# Mutations in a Minibinder Against a Putative Transcriptional Regulator from Sulfolobaceae

The target is a putative transcriptional regulator from Sulfolobaceae, possibly represented here by a single domain.

Target sequence: MESRSPGEEVKSICPIVETIKIIGTESRLIVLRYLFDGPKGFNQLLRLTGLSSKTLSSTLKFMEESGIVERKVVATRPFKVEYTLTQKGKDLESLFKQMGQWGEKWVLNRGS

Starting design, a minibinder: HNEEEEEALREHHEELKEIAYKYLREKKKELEGKGEKGEKELREIAESIYNFLRDNIGDPEILEEVKKELEKIIQ

Predicted complex (target, then binder):
Amino acid sequence: MESRSPGEEVKSICPIVETIKIIGTESRLIVLRYLFDGPKGFNQLLRLTGLSSKTLSSTLKFMEESGIVERKVVATRPFKVEYTLTQKGKDLESLFKQMGQWGEKWVLNRGS
Amino acid sequence: HNEEEEEALREHHEELKEIAYKYLREKKKELEGKGEKGEKELREIAESIYNFLRDNIGDPEILEEVKKELEKIIQ
């Protein structure tokens, strides 16, 4: 929903481009892929993604700042902190499924 | 090799410590007045926090700081 006031600049903004600015790195896409399966700990994400701890840390920081991921204490004994998707992050799942289908067919040549 | 990634890792470690310390302080408040059972439970939580931070940070100098801070909180 757009709201305009007198004097406000009208921008030509592409929502797809703005979305890519947020999720459009390999590390972000890979982390999102695994978080759609449910909450994960940091070391679990390291194993699943194959990212270095430095890259994973910066990726998760950006995703937290973007409101896609949140970090929560999920257990007391043992003490456990996990990353999970916010609703904003969860809403990306249908997009990812369509992107995956396109990639399977057109990039990996697995369509028939 | 990336300075921003190294800074992000340091910030990640600080945020993990802050989350853990805040959690332990809240548990200390909840367990106040429960005598030796409450004190024992608080120490078990602190030990679990230490193990988590050791497994997630792994830096011996940072872990020495963590050990001191956890003891300070449960005192």
């Amino acid at each position: 929903m757009e709201s305009r006031s007198p004097g406000e600049e009208v921008k030509s903004i592409c929502p797809i481009v703005e979305t890519i600015k947020i999720i459009g790195t390999e590390s972000r896409l890979i982390v999102l892929r695994y978080l759609f399966d449910g909450p994960k700990g940091f070391n679990q994400l390291l194993r699943l993604t194959g990212l270095s701890s430095k890259t994973l840390s910066s990726t998760l920081k950006f995703m937290e700042e973007s409101g896609i991921v949140e970090r929560k204490v999920v257990a007391t004994r043992p003490f456990k902190v996990e990353y999970t998707l916010t609703q904003k992050g969860k809403d990306l799942e249908s997009l990812f499924k369509q992107m995956g289908q396109w990639g399977e067919k057109w990039v990996l040549n697995r369509g028939s | 090799h990336n300075e921003e990634e190294e800074e992000a890792l340091r910030e990640h470690h600080e945020e993990l410590k802050e989350i853990a310390y805040k959690y332990l302080r809240e548990k200390k408040k909840e367990l106040e007045g429960k005598g030796e059972k409450g004190e024992k439970e608080l120490r078990e939580i602190a030990e679990s926090i230490y193990n988590f931070l050791r497994d997630n940070i792994g830096d011996p100098e940072i872990l020495e700081e963590v050990k001191k801070e956890l003891e300070k909180i449960i005192q």

All structures and binding effects described here are model predictions, and experiments may show something different.

## 1. Phenylalanine at position 12, asparagine at position 59

Under the mutant with phenylalanine in place of His12 and asparagine in place of Asp59, interaction with the target is predicted to be disfavored, so the starting design remains the template. In the template, His12 in helix 1 packs on the target's Phe42 and Ser57 and hydrogen-bonds to its Tyr83; Asp59, in a loop, makes no steady contact with the target. The mutant's modelled pose is too uncertain to show what replaces these contacts. Phenylalanine keeps an aromatic ring but gives up the hydrogen bond, and nothing here separates the two mutations.

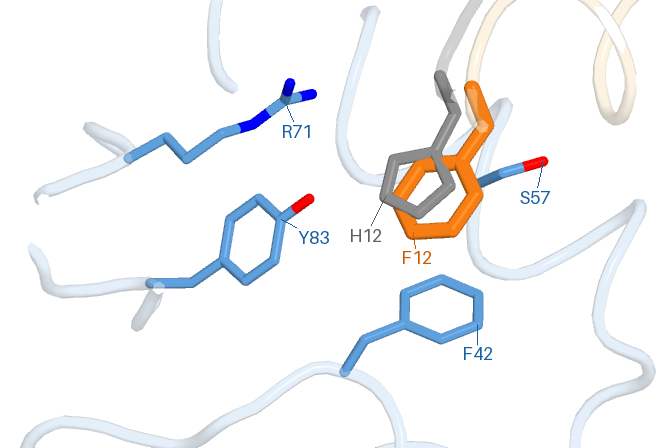
Phenylalanine in place of His12, with the old side chain in gray, the new one in orange and the target's Phe42, Ser57, Arg71 and Tyr83 in blue. These views use one predicted model apiece and draw its polar contacts as dashes; the description keeps to bonds found in a majority of the models.

## 2. Aspartate at position 6, methionine at position 49

Aspartate in place of Glu6 together with methionine in place of Ile49, both within the binding region of the binder, is predicted to disfavor binding to the target. The template is unchanged. Its Glu6, in helix 1, packs on the target's Lys54 and forms a salt bridge with it, while Ile49, in helix 2, packs on the target's Phe79. The mutant yields no trustworthy interface. Aspartate retains the negative charge on a shorter side chain, and methionine remains hydrophobic, so the known contacts leave the decline unexplained.

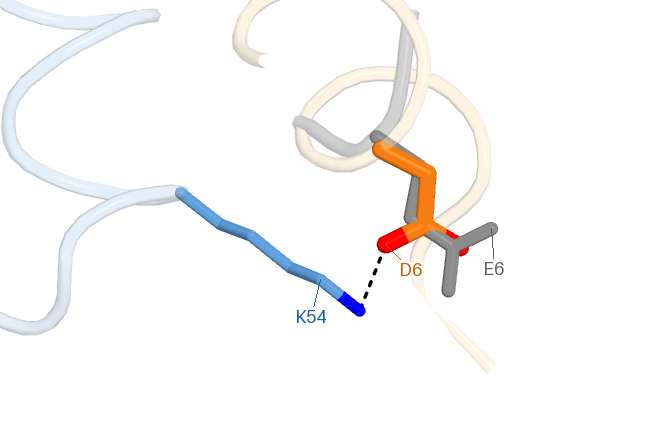
Aspartate in place of Glu6, shown with the target's Lys54.

## 3. Valine at position 20, phenylalanine at position 23

Relative to the template, valine in place of Ala20 and phenylalanine in place of Tyr23 seem, in the model, to disfavor complex formation with the target. Neither mutation is kept. Both positions lie in helix 1: Ala20 packs on the target's Phe79, and Tyr23 packs on its Val73, Thr76 and Phe79 while hydrogen-bonding to Thr76. Phenylalanine lacks the hydroxyl group of tyrosine, and valine is bulkier than alanine. Crowding at position 20 is a possible reason for the decline, but the mutant's contacts cannot be read with confidence.

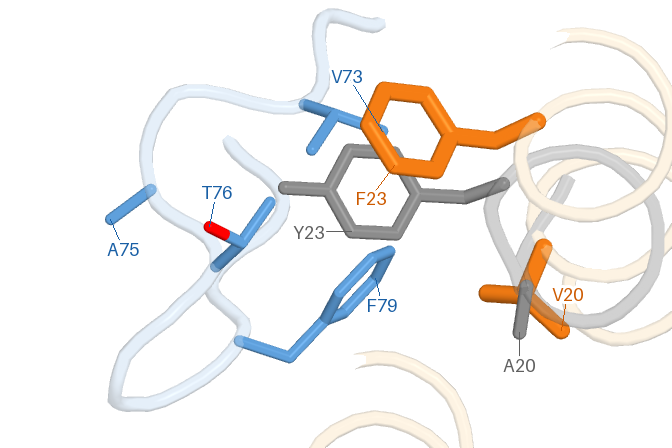
Phenylalanine in place of Tyr23 and valine in place of Ala20, shown with the target's Val73, Ala75, Thr76 and Phe79.

## 4. Lysine at position 9, threonine at position 52

In silico, the affinity of the mutant with lysine in place of Leu9 and threonine in place of Phe52 declines relative to the template, which stays in use. Leu9, in helix 1, packs on the target's Ser53, Lys54 and Ser57. Phe52, in helix 2, packs on the target's Phe79, Lys80 and Val81, and threonine offers no ring to replace it. The mutant's interface is not resolved reliably. Part of the loss may come from placing a positive lysine near the target's own Lys54, though the two mutations remain entangled.

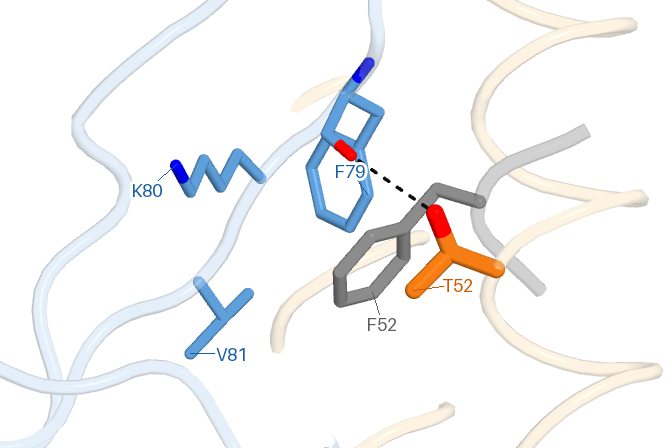
Threonine in place of Phe52, shown with the target's Phe79, Lys80 and Val81.

## 5. Aspartate at position 6, phenylalanine at position 12

Should aspartate in place of Glu6 and phenylalanine in place of His12 be made together, recognition of the target is predicted to deteriorate. The template again stands. It holds the target's Lys54 through packing and a salt bridge from Glu6, and His12 reaches the target's Phe42, Ser57 and Tyr83. With the mutant's pose uncertain, it is unclear which of these interactions survive. The pairing does not show whether either mutation is harmful alone.

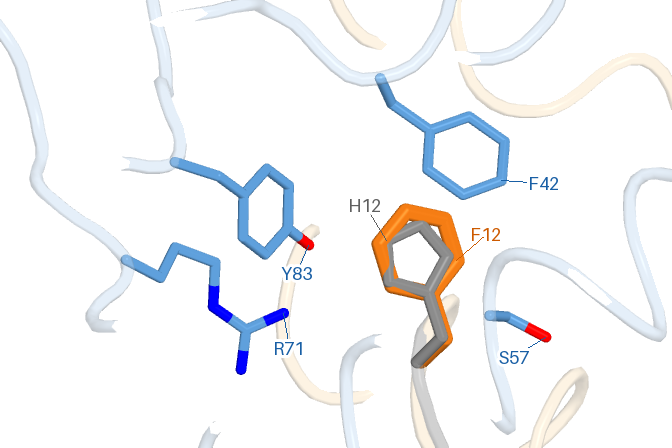
Phenylalanine in place of His12, shown with the target's Phe42, Ser57, Arg71 and Tyr83.

## 6. Phenylalanine at position 12, aspartate at position 15, tyrosine at position 52

Under the mutant with phenylalanine in place of His12, aspartate in place of Glu15 and tyrosine in place of Phe52, interaction with the target is predicted to be essentially unaffected, and the template is retained. Phe12 still packs on the target's Phe42 and Ser57 but loses the hydrogen bond to Tyr83. Glu15 packs on and salt-bridges the target's Arg71, near the like-charged Glu64; Asp15 makes only marginal contact with that arginine. Tyr52 preserves the packing of Phe52 on the target's Phe79, Lys80 and Val81 and adds a hydrogen bond to the backbone of Val81. Elsewhere, the binder's Ile45 leaves the target's Thr76. These gains and losses may roughly cancel.

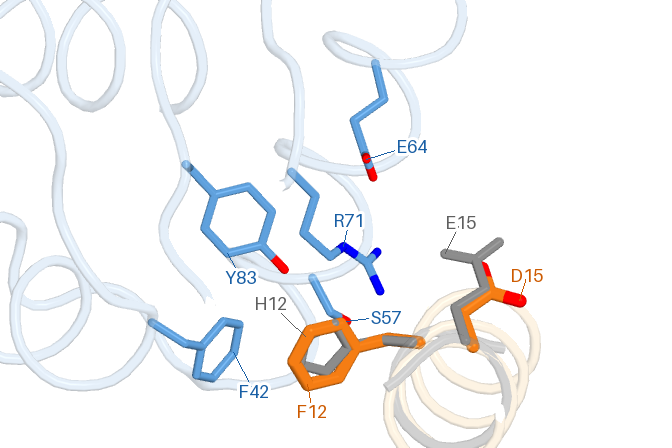
Phenylalanine in place of His12 and aspartate in place of Glu15, shown with the target's Phe42, Ser57, Glu64, Arg71 and Tyr83.

## 7. Glutamate at position 9, phenylalanine at position 12, leucine at position 19

The combination of glutamate in place of Leu9, phenylalanine in place of His12 and leucine in place of Ile19, all within the binding region of the binder, is predicted to favor binding to the target. This mutant becomes the template, carrying all three mutations forward. Glu9 keeps its contacts with the target's Lys54 and Ser57 but not Ser53. Phe12 now packs on the target's Phe42, Ser57, Leu60, Lys61, Arg71 and Tyr83, although the hydrogen bond of His12 is gone. Leu19 adds the target's Val73 and Val81 to the Arg71 contact of Ile19. The binder's Glu15 also gains a salt bridge with the target's Lys61, and Ile45 gains packing on Arg77. A negative charge at position 9 plausibly suits the nearby Lys54, but the contribution of each mutation is not isolated.

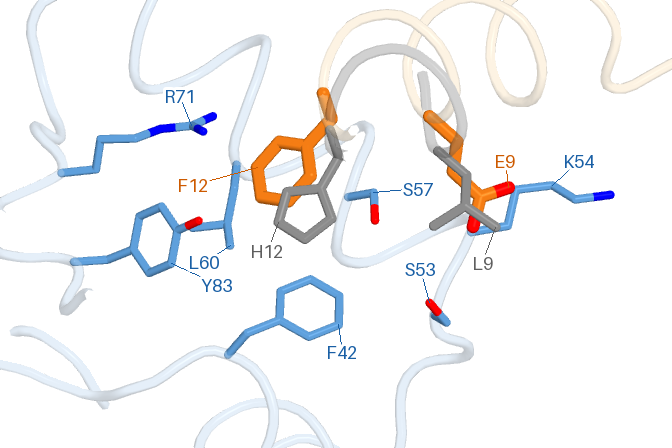
Phenylalanine in place of His12 and glutamate in place of Leu9, shown with the target's Phe42, Ser53, Lys54, Ser57, Leu60, Arg71 and Tyr83.

## 8. Methionine at position 16, glutamine at position 20, leucine at position 52

Relative to the template, methionine in place of Leu16, glutamine in place of Ala20 and leucine in place of Phe52 seem, by prediction, to disfavor complex formation strongly. None is carried forward. Leu16 and Ala20, in helix 1, pack on the target's Val81 and Phe79 respectively; Phe52, in helix 2, packs on the target's Phe79, Lys80 and Val81. The model does not settle on a dependable arrangement for the mutant. Glutamine puts a larger, polar side chain beside Phe79, which may be unfavorable, but the share of each mutation is unknown.

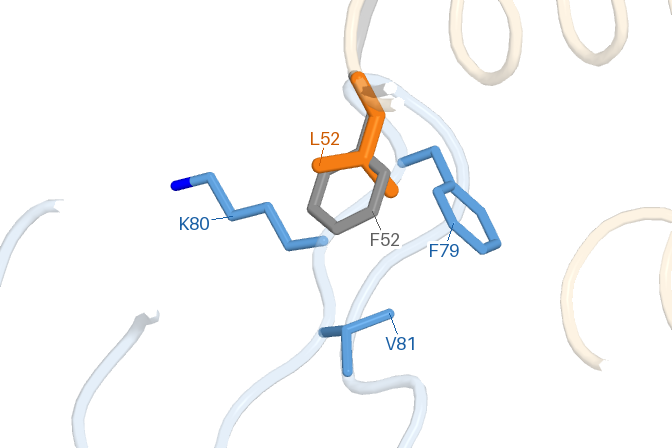
Leucine in place of Phe52, laid onto the earlier design's pose, shown with the target's Phe79, Lys80 and Val81.

## 9. Phenylalanine at position 19, leucine at position 52

In silico, the affinity of the mutant with phenylalanine in place of Leu19 and leucine in place of Phe52 declines relative to the template, which is kept. Both new side chains touch the same target residues as the old: Arg71, Val73 and Val81 at position 19, and Phe79, Lys80 and Val81 at position 52. Around them, the binder's Glu15 loses its salt bridge with the target's Arg71, Leu16 exchanges Val81 for Arg71, and Tyr23 leaves Thr76, while Ser48 gains packing on Pro78 and Phe79. The missing aromatic ring at position 52 may matter, but contact identity alone does not explain the result.

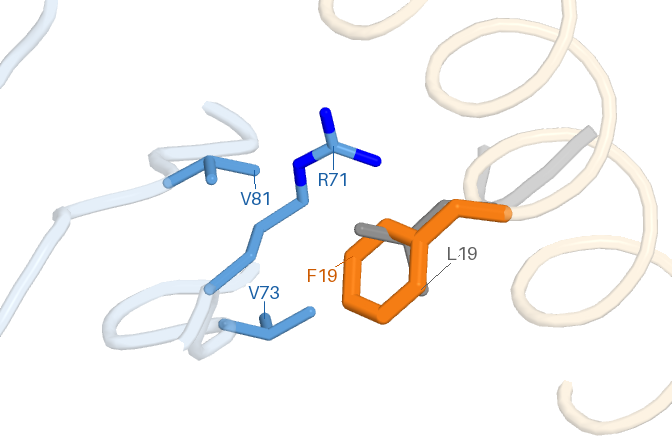
Phenylalanine in place of Leu19, shown with the target's Arg71, Val73 and Val81.

## 10. Aspartate at position 45, arginine at position 48

Should aspartate in place of Ile45 and arginine in place of Ser48 be made, recognition of the target is predicted to deteriorate markedly. The template does not change. In its helix 2, Ile45 packs on the target's Thr76 and Arg77, and the side chain of Ser48 hydrogen-bonds to the backbone of Phe79. No reliable contacts emerge for the mutant. Arginine at position 48 may be too bulky for a place held by a small serine, though the aspartate could be equally responsible.

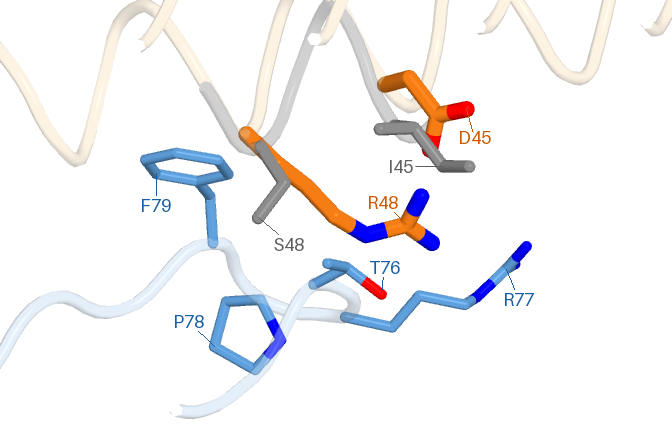
Arginine in place of Ser48 and aspartate in place of Ile45, shown with the target's Thr76, Arg77, Pro78 and Phe79.

## 11. Alanine at position 23, tyrosine at position 52

Under the mutant with alanine in place of Tyr23 and tyrosine in place of Phe52, interaction with the target is predicted to be favored. Both mutations enter the new template. Tyr23 packs on the target's Val73, Thr76 and Phe79 and hydrogen-bonds to Thr76; Ala23 only grazes Val73 and Phe79. Tyr52 maintains the packing on the target's Phe79, Lys80 and Val81. Meanwhile, the binder's Lys27 packs on Thr76, and Glu41 packs on and salt-bridges Arg77. That new pairing of opposite charges may help offset what Tyr23 gives up.

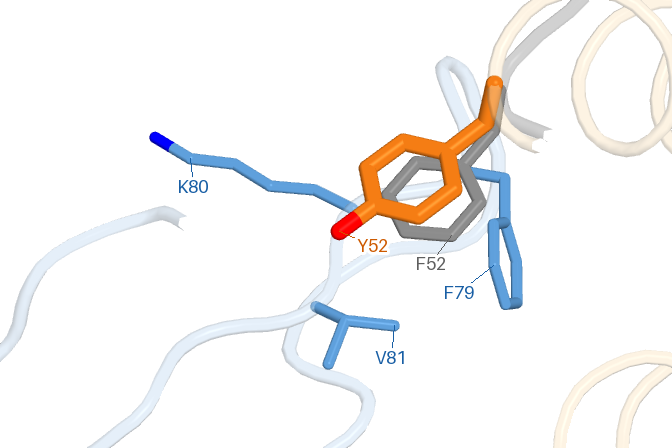
Tyrosine in place of Phe52, shown with the target's Phe79, Lys80 and Val81.

## 12. Leucine at position 8, glutamine at position 56

Leucine in place of Ala8 together with glutamine in place of Asn56, within the binding region of the binder, is predicted to favor binding to the target. The mutant becomes the template with both mutations. Ala8, in helix 1, packs on the target's Ser58; Leu8 also packs on Lys61. In helix 2, Asn56 makes slight contact with the target's Phe42 and Asn43, whereas Gln56 packs on Phe42. The neighboring Asp55 gains a hydrogen bond to Asn43, while Leu16 loses its packing on Val81. The longer side chains probably reach more of the surface, but their effects are not separated.

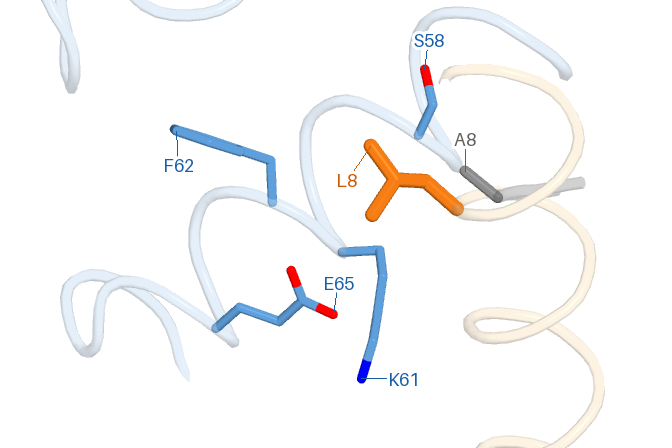
Leucine in place of Ala8, shown with the target's Ser58, Lys61, Phe62 and Glu65.

## 13. Glutamine at position 6, isoleucine at position 48

Relative to the template, glutamine in place of Glu6 and isoleucine in place of Ser48 seem, in the model, to disfavor complex formation with the target. Both are dropped. Glu6 packs on and salt-bridges the target's Lys54; uncharged Gln6 scarcely meets it. Ile48 still packs on the target's Pro78 but loses serine's hydrogen bond to the backbone of Phe79. The binder's Glu5 also loses its packing on Lys54 and hydrogen bonds to Thr55 and Ser58. New contacts from Glu15 to Arg71, Ala23 to Phe79 and Tyr52 to Lys80 do not compensate. Loss of negative charge beside Lys54 is a likely factor.

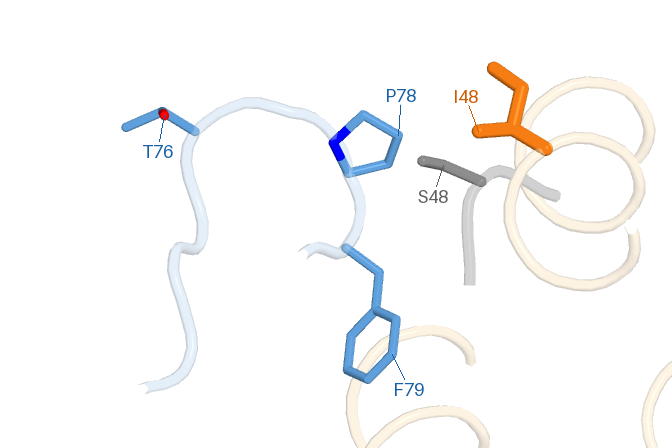
Isoleucine in place of Ser48, shown with the target's Thr76, Pro78 and Phe79.

## 14. Aspartate at position 15, phenylalanine at position 52, asparagine at position 56

In silico, the affinity of the mutant with aspartate in place of Glu15, phenylalanine in place of Tyr52 and asparagine in place of Gln56 declines relative to the template, which persists. Asp15 keeps the salt bridge with the target's Lys61 and the proximity to like-charged Glu64. Phe52 keeps the packing on the target's Phe79 and Val81. Asn56, however, has little contact with Phe42, on which Gln56 packs. The backbone hydrogen bond from the binder's Phe12 to Arg71 and the bond from Asp55 to Asn43 also disappear. The shorter side chain at position 56 may contribute, without accounting for the whole change.

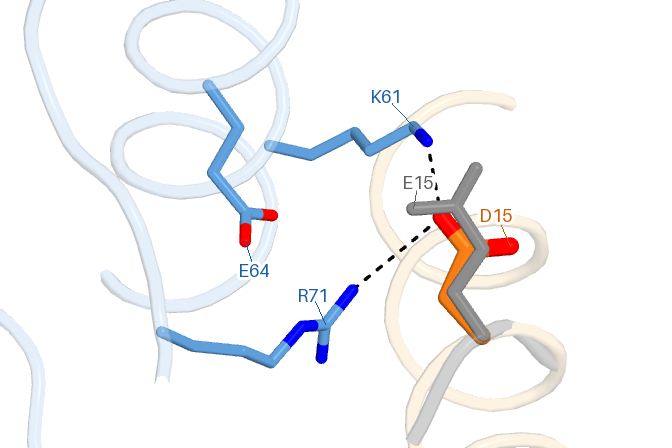
Aspartate in place of Glu15, shown with the target's Lys61, Glu64 and Arg71.

## 15. Arginine at position 5, leucine at position 41

Should arginine in place of Glu5 and leucine in place of Glu41 be made, recognition of the target is predicted to deteriorate, and the template is left as it is. Glu5, in helix 1, packs on the target's Lys54 and Ser58 and hydrogen-bonds to Thr55 and Ser58; Arg5 keeps only the bond to Thr55. Leu41, in helix 2, still packs on the target's Arg77 but cannot form the salt bridge of Glu41. The binder's Glu6 loses both its packing on and salt bridge with Lys54, and Glu9 leaves Ser57. Bringing a positive charge toward Lys54 is a plausible cause of some of this loss.

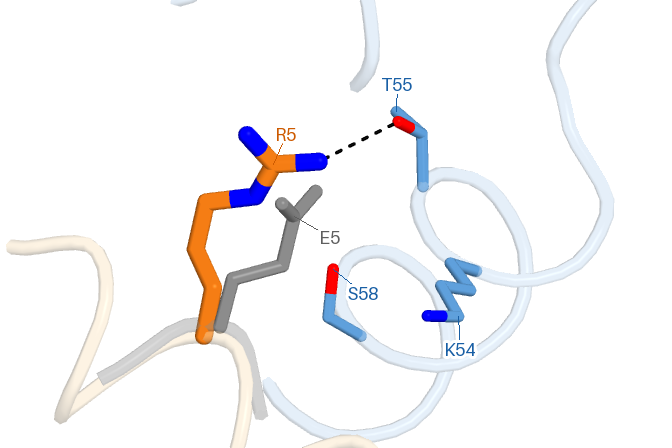
Arginine in place of Glu5, shown with the target's Lys54, Thr55 and Ser58.

## 16. Methionine at position 20, aspartate at position 41

Under the mutant with methionine in place of Ala20 and aspartate in place of Glu41, interaction with the target is predicted to be strongly disfavored. Neither mutation is adopted. Yet Met20 still packs on the target's Phe79, and Asp41 keeps both the packing on and the salt bridge with Arg77. The visible losses lie elsewhere in helix 1: Glu5 and Glu6 no longer pack on the target's Lys54, and Glu9 no longer packs on Ser57. Methionine's extra bulk may disturb the fit, but these contacts do not fully explain so large a decline.

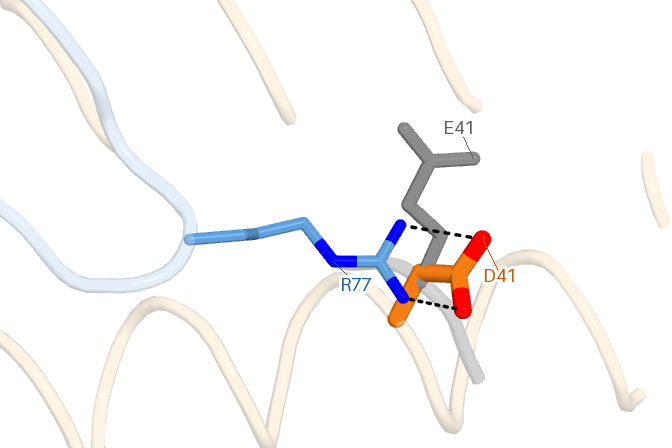
Aspartate in place of Glu41, shown with the target's Arg77.

## 17. Aspartate at position 6, serine at position 16

Aspartate in place of Glu6 together with serine in place of Leu16, within the binding region of the binder, is predicted to have a neutral influence on binding to the target. The template is retained. Asp6 keeps the salt bridge with the target's Lys54 but not the packing. Leu16 has only faint contact with the target's Arg71, Val81 and Tyr83, whereas Ser16 hydrogen-bonds to Arg71. The binder's Glu15 gains a salt bridge with Arg71, and Ala23 and Ser48 gain packing on Phe79; Glu9 loses Ser57, and Phe12 loses its backbone hydrogen bond to Arg71. The exchanges may balance.

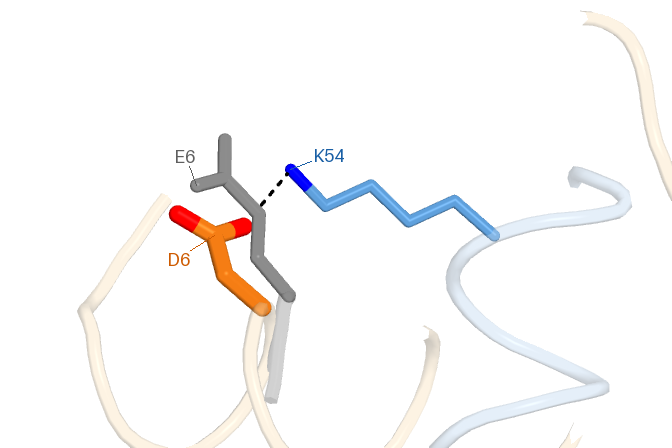
Aspartate in place of Glu6, shown with the target's Lys54.

## The overall best design

The mutant with Leu8 and Gln56, built on the earlier changes, is the overall best. Its predicted binding is far better than that of the starting design, and its modelled interface is confident. It carries Leu8, Glu9, Phe12, Leu19, Ala23, Tyr52 and Gln56.

Final sequence: HNEEEEELEREFHEELKELAYKALREKKKELEGKGEKGEKELREIAESIYNYLRDQIGDPEILEEVKKELEKIIQ

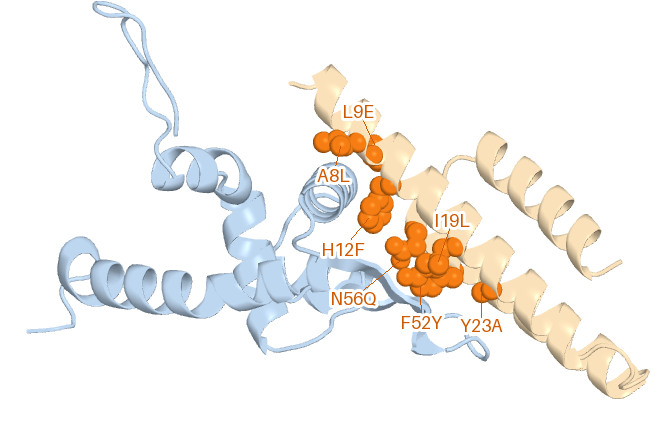
The whole final complex, with the target in pale blue, the binder in pale orange and the side chains that differ from the starting design as orange spheres.

## What this target wants from a binder

The predictions favor an acidic start to helix 1. Glu5, Glu6 and Glu9 surround the target's Lys54, and the mutants with lysine at position 9, glutamine at position 6 or arginine at position 5 all decline, each alongside another mutation. Aspartate at position 6 is less clear: it accompanies two declines and one neutral result. Farther along, Glu15 pairs with Lys61; aspartate there gives one neutral and one worse result, again in combination.

Between these charges, the predictions favor hydrophobic side chains. Phe12 spans the target's Phe42, Leu60 and Tyr83, among others, though its benefit depends on context or on its companions, since it also appears in declining and neutral mutants. Leu8 and Leu19 belong to improved combinations. Position 20 appears to want a small alanine beside Phe79: valine, glutamine and methionine all occur in worse mutants. Position 23 tolerates alanine in the best design.

In helix 2, an aromatic residue at position 52 is favored against Phe79 and Val81; threonine and leucine accompany declines, while the choice between tyrosine and phenylalanine is less certain. Glu41 and Glu44 suit Arg77, and Ile45 packs beside it. Ser48 is best left small and able to hydrogen-bond to the backbone of Phe79, and Gln56 is preferred to asparagine for reaching Phe42. What the predictions advise against is positive charge near Lys54, bulk at position 20 and loss of the ring at position 52. Because every mutant combines mutations, these remain tendencies rather than isolated effects.